# Fitting a minibinder to Endonuclease VII

A loop tyrosine, just beyond a helix bearing two adjacent aspartates, marks this site on Endonuclease VII from unclassified Kyanoviridae. A 94-residue minibinder faces the site with its first two helices. Every structure and binding outcome here is a computed prediction, and nothing was measured.

Target sequence: MRVCNKCGETKEFKSFSPKGKRVDGSRKYSSHCKPCQAKVKKERYSPERKREKDLKSKYGITLNEYDDMLTRQNYKCAICGTDDTTFSNGKRFHVDHCHTTGKVRGLLCGKCNVALGHIGDNIDTLSRMINYLNDNHTDPLQTSGNY

Starting binder: QLSYDILQEQIKNFVRFIRRRVKENKDPEDAVYEVKRLQRRAFRRFKIEMSRELAKILKAKNKDKYEELKEAFKKIMEQFKDVGEEILEEIKEQ

Each variant makes one replacement in the running best, which is initially the starting binder.

## 1. Arg41→Thr

What does Arg41→Thr do in the binder's second helix?

It is predicted to boost binding greatly and becomes the running best. Arginine hydrogen-bonds to target Asn64, lies against Asn64 and Asp67, and forms a salt bridge with Asp68. Threonine keeps only the Asp67 contact, while binder Asp30 newly meets target Pro47. The shorter side chain may let the helix settle more favorably, outweighing the lost polar bonds.

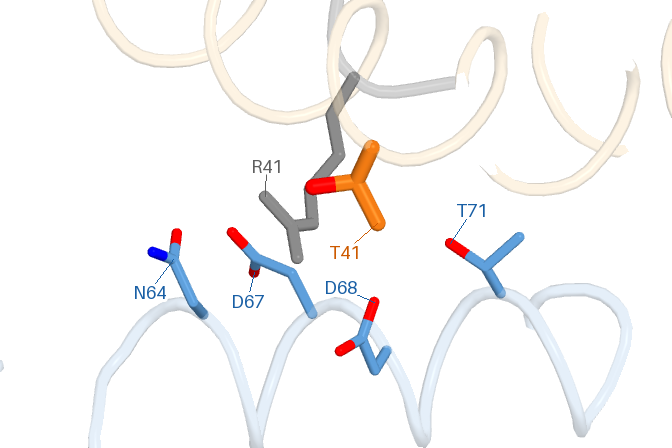
Binder Arg41→Thr, with the old side chain gray, the new one orange, and target Asn64, Asp67, Asp68 and Thr71 blue. Each close-up shows one of several predicted models, with close polar atoms joined by dashes; some don't hold up in repeat predictions, and the text doesn't count them.

## 2. Phe17→Met

How does Phe17→Met fare in the binder's first helix?

It ranks worse, so phenylalanine stays. The ring rests against target Leu70 and Tyr75, whereas methionine retains only Tyr75. A flexible chain probably covers this hydrophobic patch less well than a broad ring.

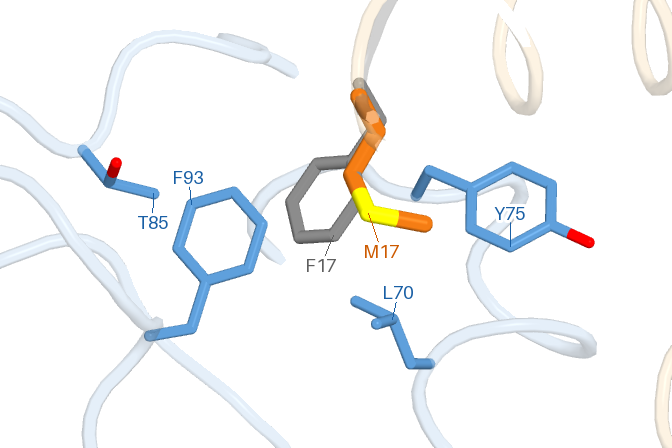
Phe17→Met beside target Leu70, Tyr75, Thr85 and Phe93.

## 3. Arg44→Lys

Does Arg44→Lys, which conserves charge on the binder's second helix, matter?

The ranking is essentially unchanged, and arginine remains. Lysine loses the salt bridge to target Asp68, and binder Asp30 comes near the similarly charged target Glu48. That bridge appears dispensable.

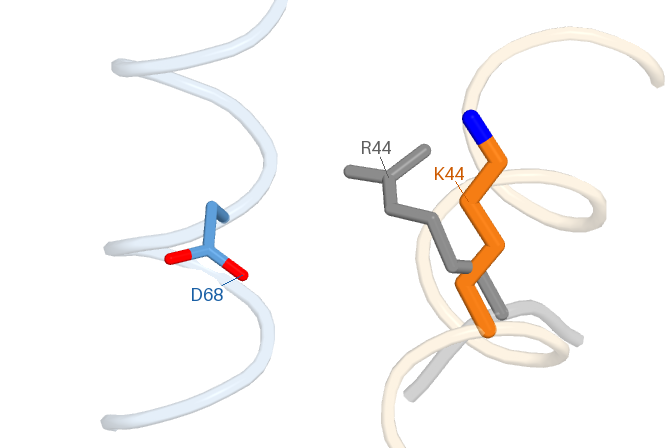
Arg44→Lys with target Asp68.

## 4. Ala42→Arg

What follows from Ala42→Arg in the same helix?

This variant is a better predicted binder and becomes the running best. Alanine scarcely reaches target Thr71 and Tyr75, while arginine lies against both. With no new salt bridge, the gain plausibly comes from the long side chain covering more surface.

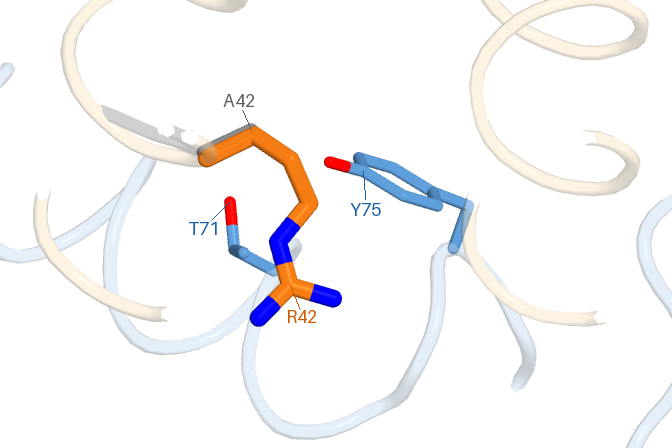
Ala42→Arg beside target Thr71 and Tyr75.

## 5. Gln10→Leu

How does the binder's first helix respond to Gln10→Leu?

The replacement is predicted to be tolerated, but is not carried forward. Glutamine only grazes target Asn74 and Tyr75, and leucine grazes Asn74 alone, so neither seems to contribute much.

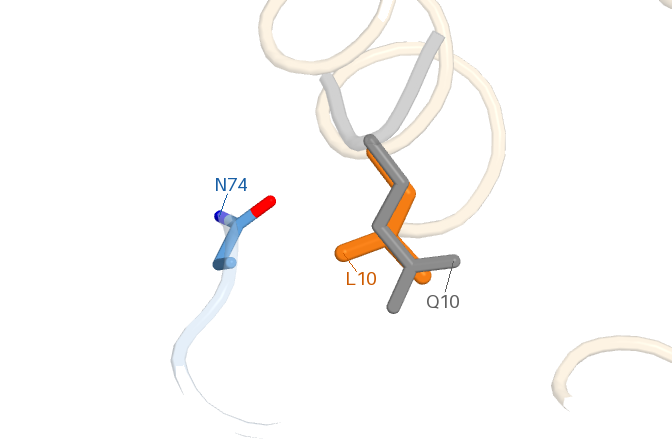
Gln10→Leu near target Asn74.

## 6. Phe17→Tyr

What happens when Phe17→Tyr adds a hydroxyl to the binder's ring?

It is predicted to be advantageous and joins the running best. Both rings contact target Leu70 and Tyr75, so the contacts do not explain the gain. Unlike methionine, however, tyrosine preserves the aromatic shape that spans this patch.

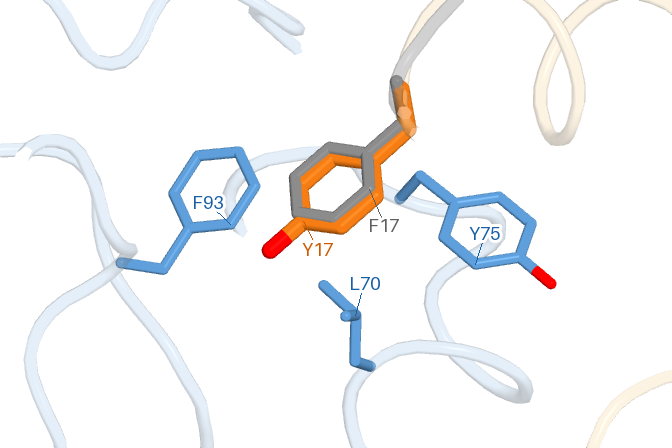
Phe17→Tyr with target Leu70, Tyr75 and Phe93.

## 7. Lys36→Asn

What is the effect of Lys36→Asn in the binder's second helix?

The variant ranks worse and is set aside. Neither residue consistently touches the target. Asparagine favors helices less than lysine does, so the cost may arise within the binder.

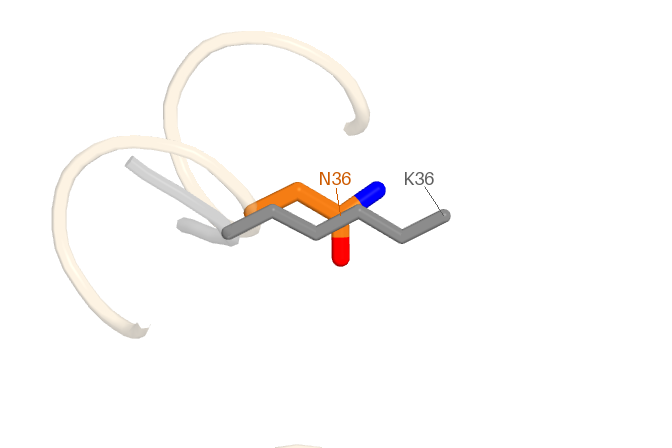
Lys36→Asn, with no target residue close enough to draw.

## 8. Glu34→Arg

What comes of reversing a charge on that helix with Glu34→Arg?

It is predicted to diminish binding, and glutamate stays. A salt bridge with target Arg92 gives way to neighboring positive charges, a likely source of the penalty. Other contacts also rearrange: binder Arg21 gains a hydrogen bond to target Thr85, while binder Glu24 and Arg44 lose target Lys91 and Asp68, respectively.

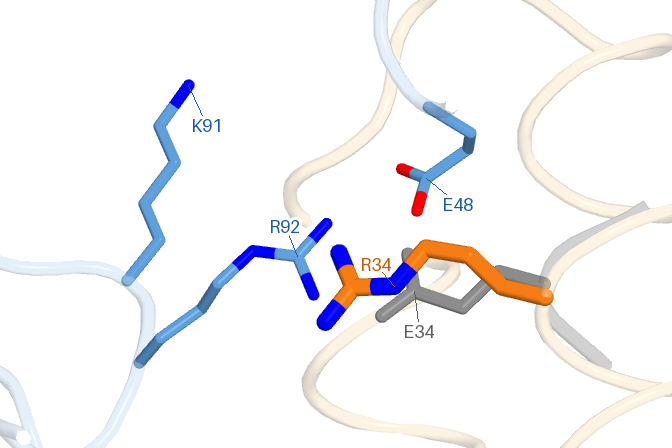
Glu34→Arg near target Glu48, Lys91 and Arg92.

## 9. Lys70→Glu

How does Lys70→Glu, a charge reversal in the binder's third helix, compare?

It ranks about level with the running best and is not adopted. Neither side chain has a lasting target contact. Binder Arg44 loses its bridge to target Asp68, again at little apparent cost.

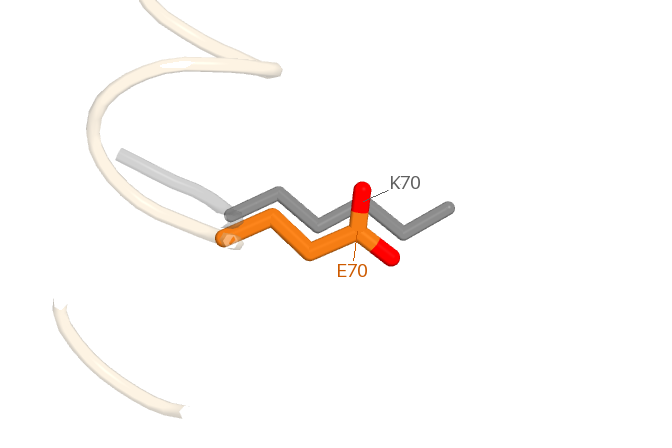
Lys70→Glu, with no target residue within drawing range.

## 10. Arg21→Gln

What does Arg21→Gln do in the binder's first helix?

It makes a far poorer predicted binder and is dropped. Both residues hydrogen-bond to the backbone of target Lys91, but only arginine lies against target Arg92. The binder also shifts: its Arg20 gains a salt bridge to target Asp84, while its Arg37 loses the bridge to target Glu48 and its Leu38 leaves target Asp67. Arginines can stack despite their like charges, and contact between these two may help hold the binder's orientation.

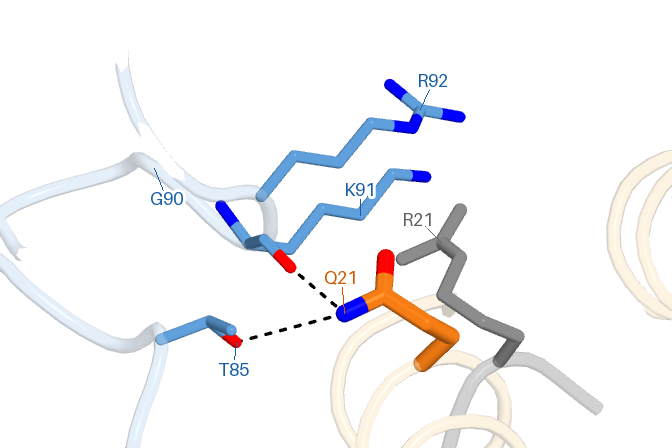
Arg21→Gln beside target Thr85, Gly90, Lys91 and Arg92.

## 11. Arg45→Ile

Where does Arg45→Ile, in the binder's second helix, rank?

It ranks about the same, leaving the running best unchanged. Isoleucine keeps contact with target Thr71 and Arg72 and touches Asp68 without arginine's salt bridge. Losing that attraction may be offset by removing this position's repulsion with Arg72, although binder Arg52 now approaches that target residue.

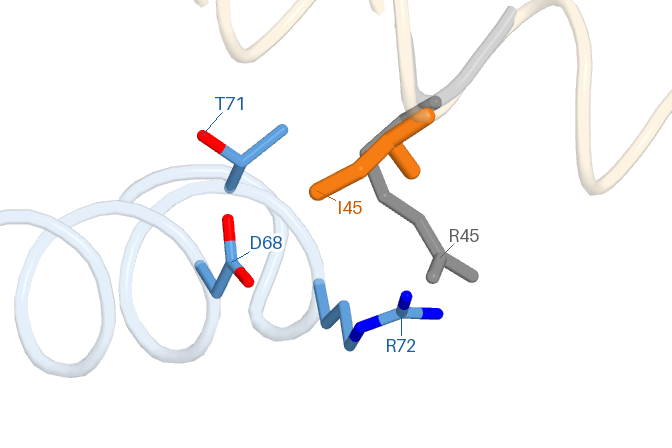
Arg45→Ile with target Asp68, Thr71 and Arg72.

## 12. Arg37→Met

What happens when Arg37→Met puts a neutral chain on the same helix?

It is predicted to be severely damaging, so arginine stays. Arginine forms salt bridges with target Glu48 and Asp67 and rests on Leu63, despite the nearby positive Arg51 and Arg92. Methionine merely touches Glu48. Binder Asp30, Leu38 and Arg45 also lose their packing against the target, suggesting that Arg37 anchors much of the helix.

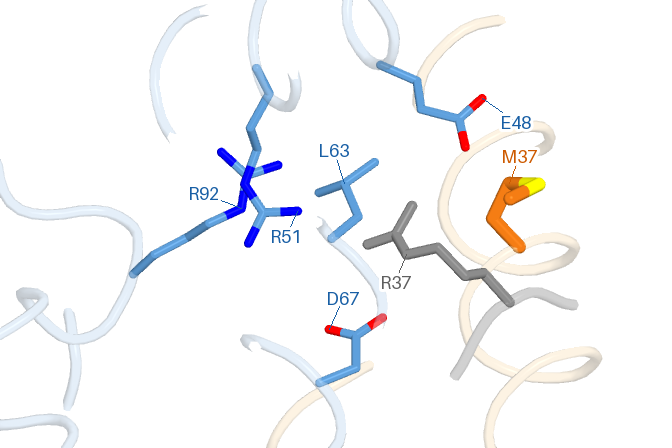
Arg37→Met among target Glu48, Arg51, Leu63, Asp67 and Arg92.

## 13. Gln10→Leu

How does Gln10→Leu fare now that the binder carries Tyr17?

Predicted binding hardly changes, and glutamine remains. Leucine now sits against target Asn74, where glutamine only brushes Asn74 and Tyr75. A hydrocarbon side chain probably gains little from meeting a polar amide.

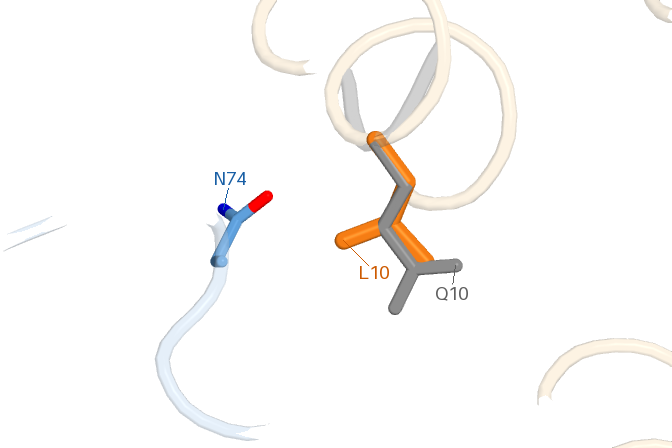
Gln10→Leu beside target Asn74.

## 14. Asp30→Glu

Does lengthening an acid on the binder's second helix with Asp30→Glu matter?

It is predicted to be tolerated, without a gain to carry forward. Either residue touches target Pro47, so this contact seems to accept both lengths.

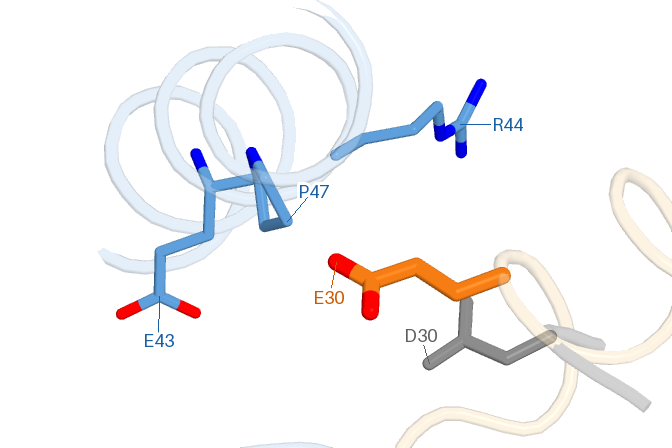
Asp30→Glu near the target's Glu43, Arg44 and Pro47.

## 15. Arg37→His

What results from Arg37→His, which gives that helix a polar ring?

The variant ranks far worse and is discarded. Histidine touches target Glu48 and Leu63 and hydrogen-bonds to Asp67, but arginine's salt bridges vanish. Binder Leu38 and Arg45 also lose target Asp67 and Arg72, respectively. Histidine is shorter and mostly neutral, so together with methionine it suggests that this position needs positive charge with long reach.

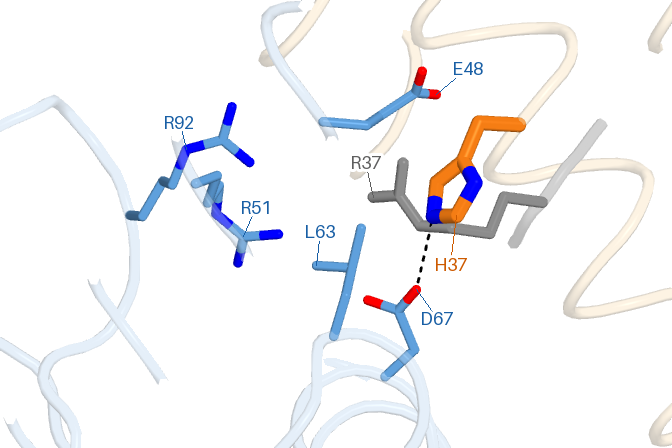
Arg37→His among target Glu48, Arg51, Leu63, Asp67 and Arg92.

## 16. Lys56→Glu

What about Lys56→Glu, farther along the binder's second helix?

The ranking holds steady, and lysine is retained. Neither residue steadily engages the target, which probably explains the indifference to charge.

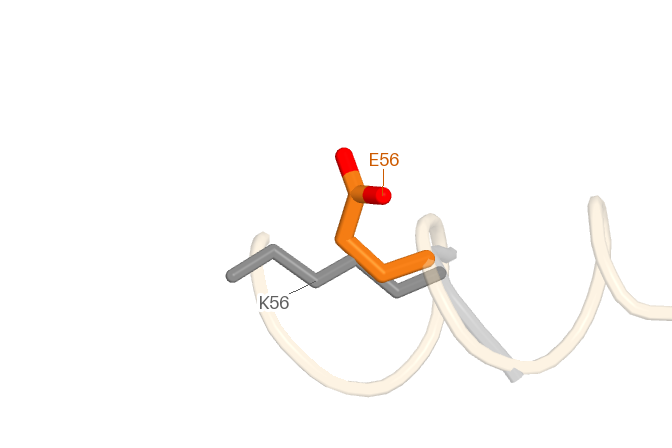
Lys56→Glu, with no target residue near enough to show.

## 17. Arg16→Gln

How does Arg16→Gln in the binder's first helix turn out?

It is predicted to be tolerated, and the running best stands. Arginine's salt bridge with target Asp83 dwindles to a glancing contact. Binder Arg20 still hydrogen-bonds to that aspartate's backbone, which may make the bridge unnecessary.

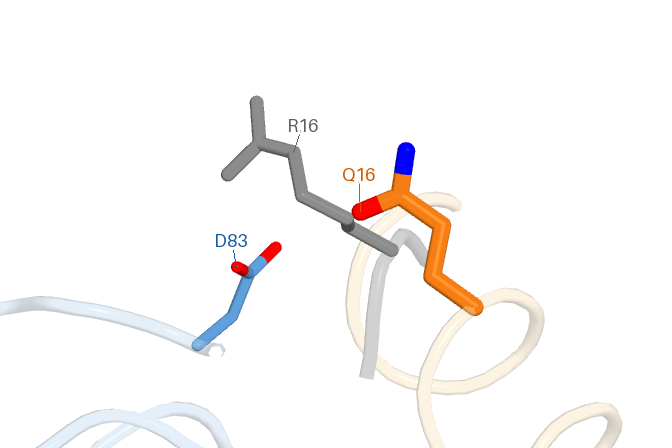
Arg16→Gln with target Asp83.

## What the predictions favor

The overall best design carries Arg41→Thr, Ala42→Arg and Phe17→Tyr. It ranks far better than the start, and its interface is predicted with confidence.

Final binder: QLSYDILQEQIKNFVRYIRRRVKENKDPEDAVYEVKRLQRTRFRRFKIEMSRELAKILKAKNKDKYEELKEAFKKIMEQFKDVGEEILEEIKEQ

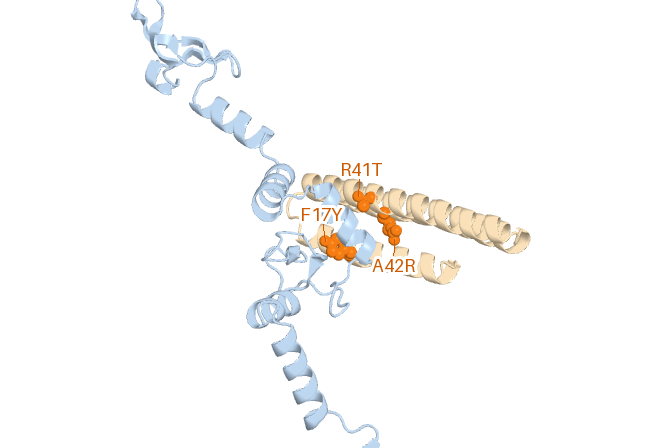
The final complex, with the target pale blue, the binder pale orange, and side chains that differ from the start as orange spheres.

The predictions depend most clearly on two binder arginines: Arg37, linking target Glu48 and Asp67, and Arg21, against the target loop at Lys91 and Arg92. They also favor an acid at binder position 34, facing target Arg92. Around target Tyr75, they prefer an aromatic ring at binder position 17, with tyrosine the best of those tried, and arginine's long chain at 42. At binder position 41, compact threonine is strongly favored over arginine despite making fewer contacts.

Binder positions 10, 16, 30, 44, 45, 56 and 70 accept the replacements tried, even where a salt bridge disappears. The predictions argue against neutral replacements for binder Arg21 or Arg37, a positive charge at 34, giving up the ring at 17, and asparagine at 36, even though that position makes no lasting contact with the target.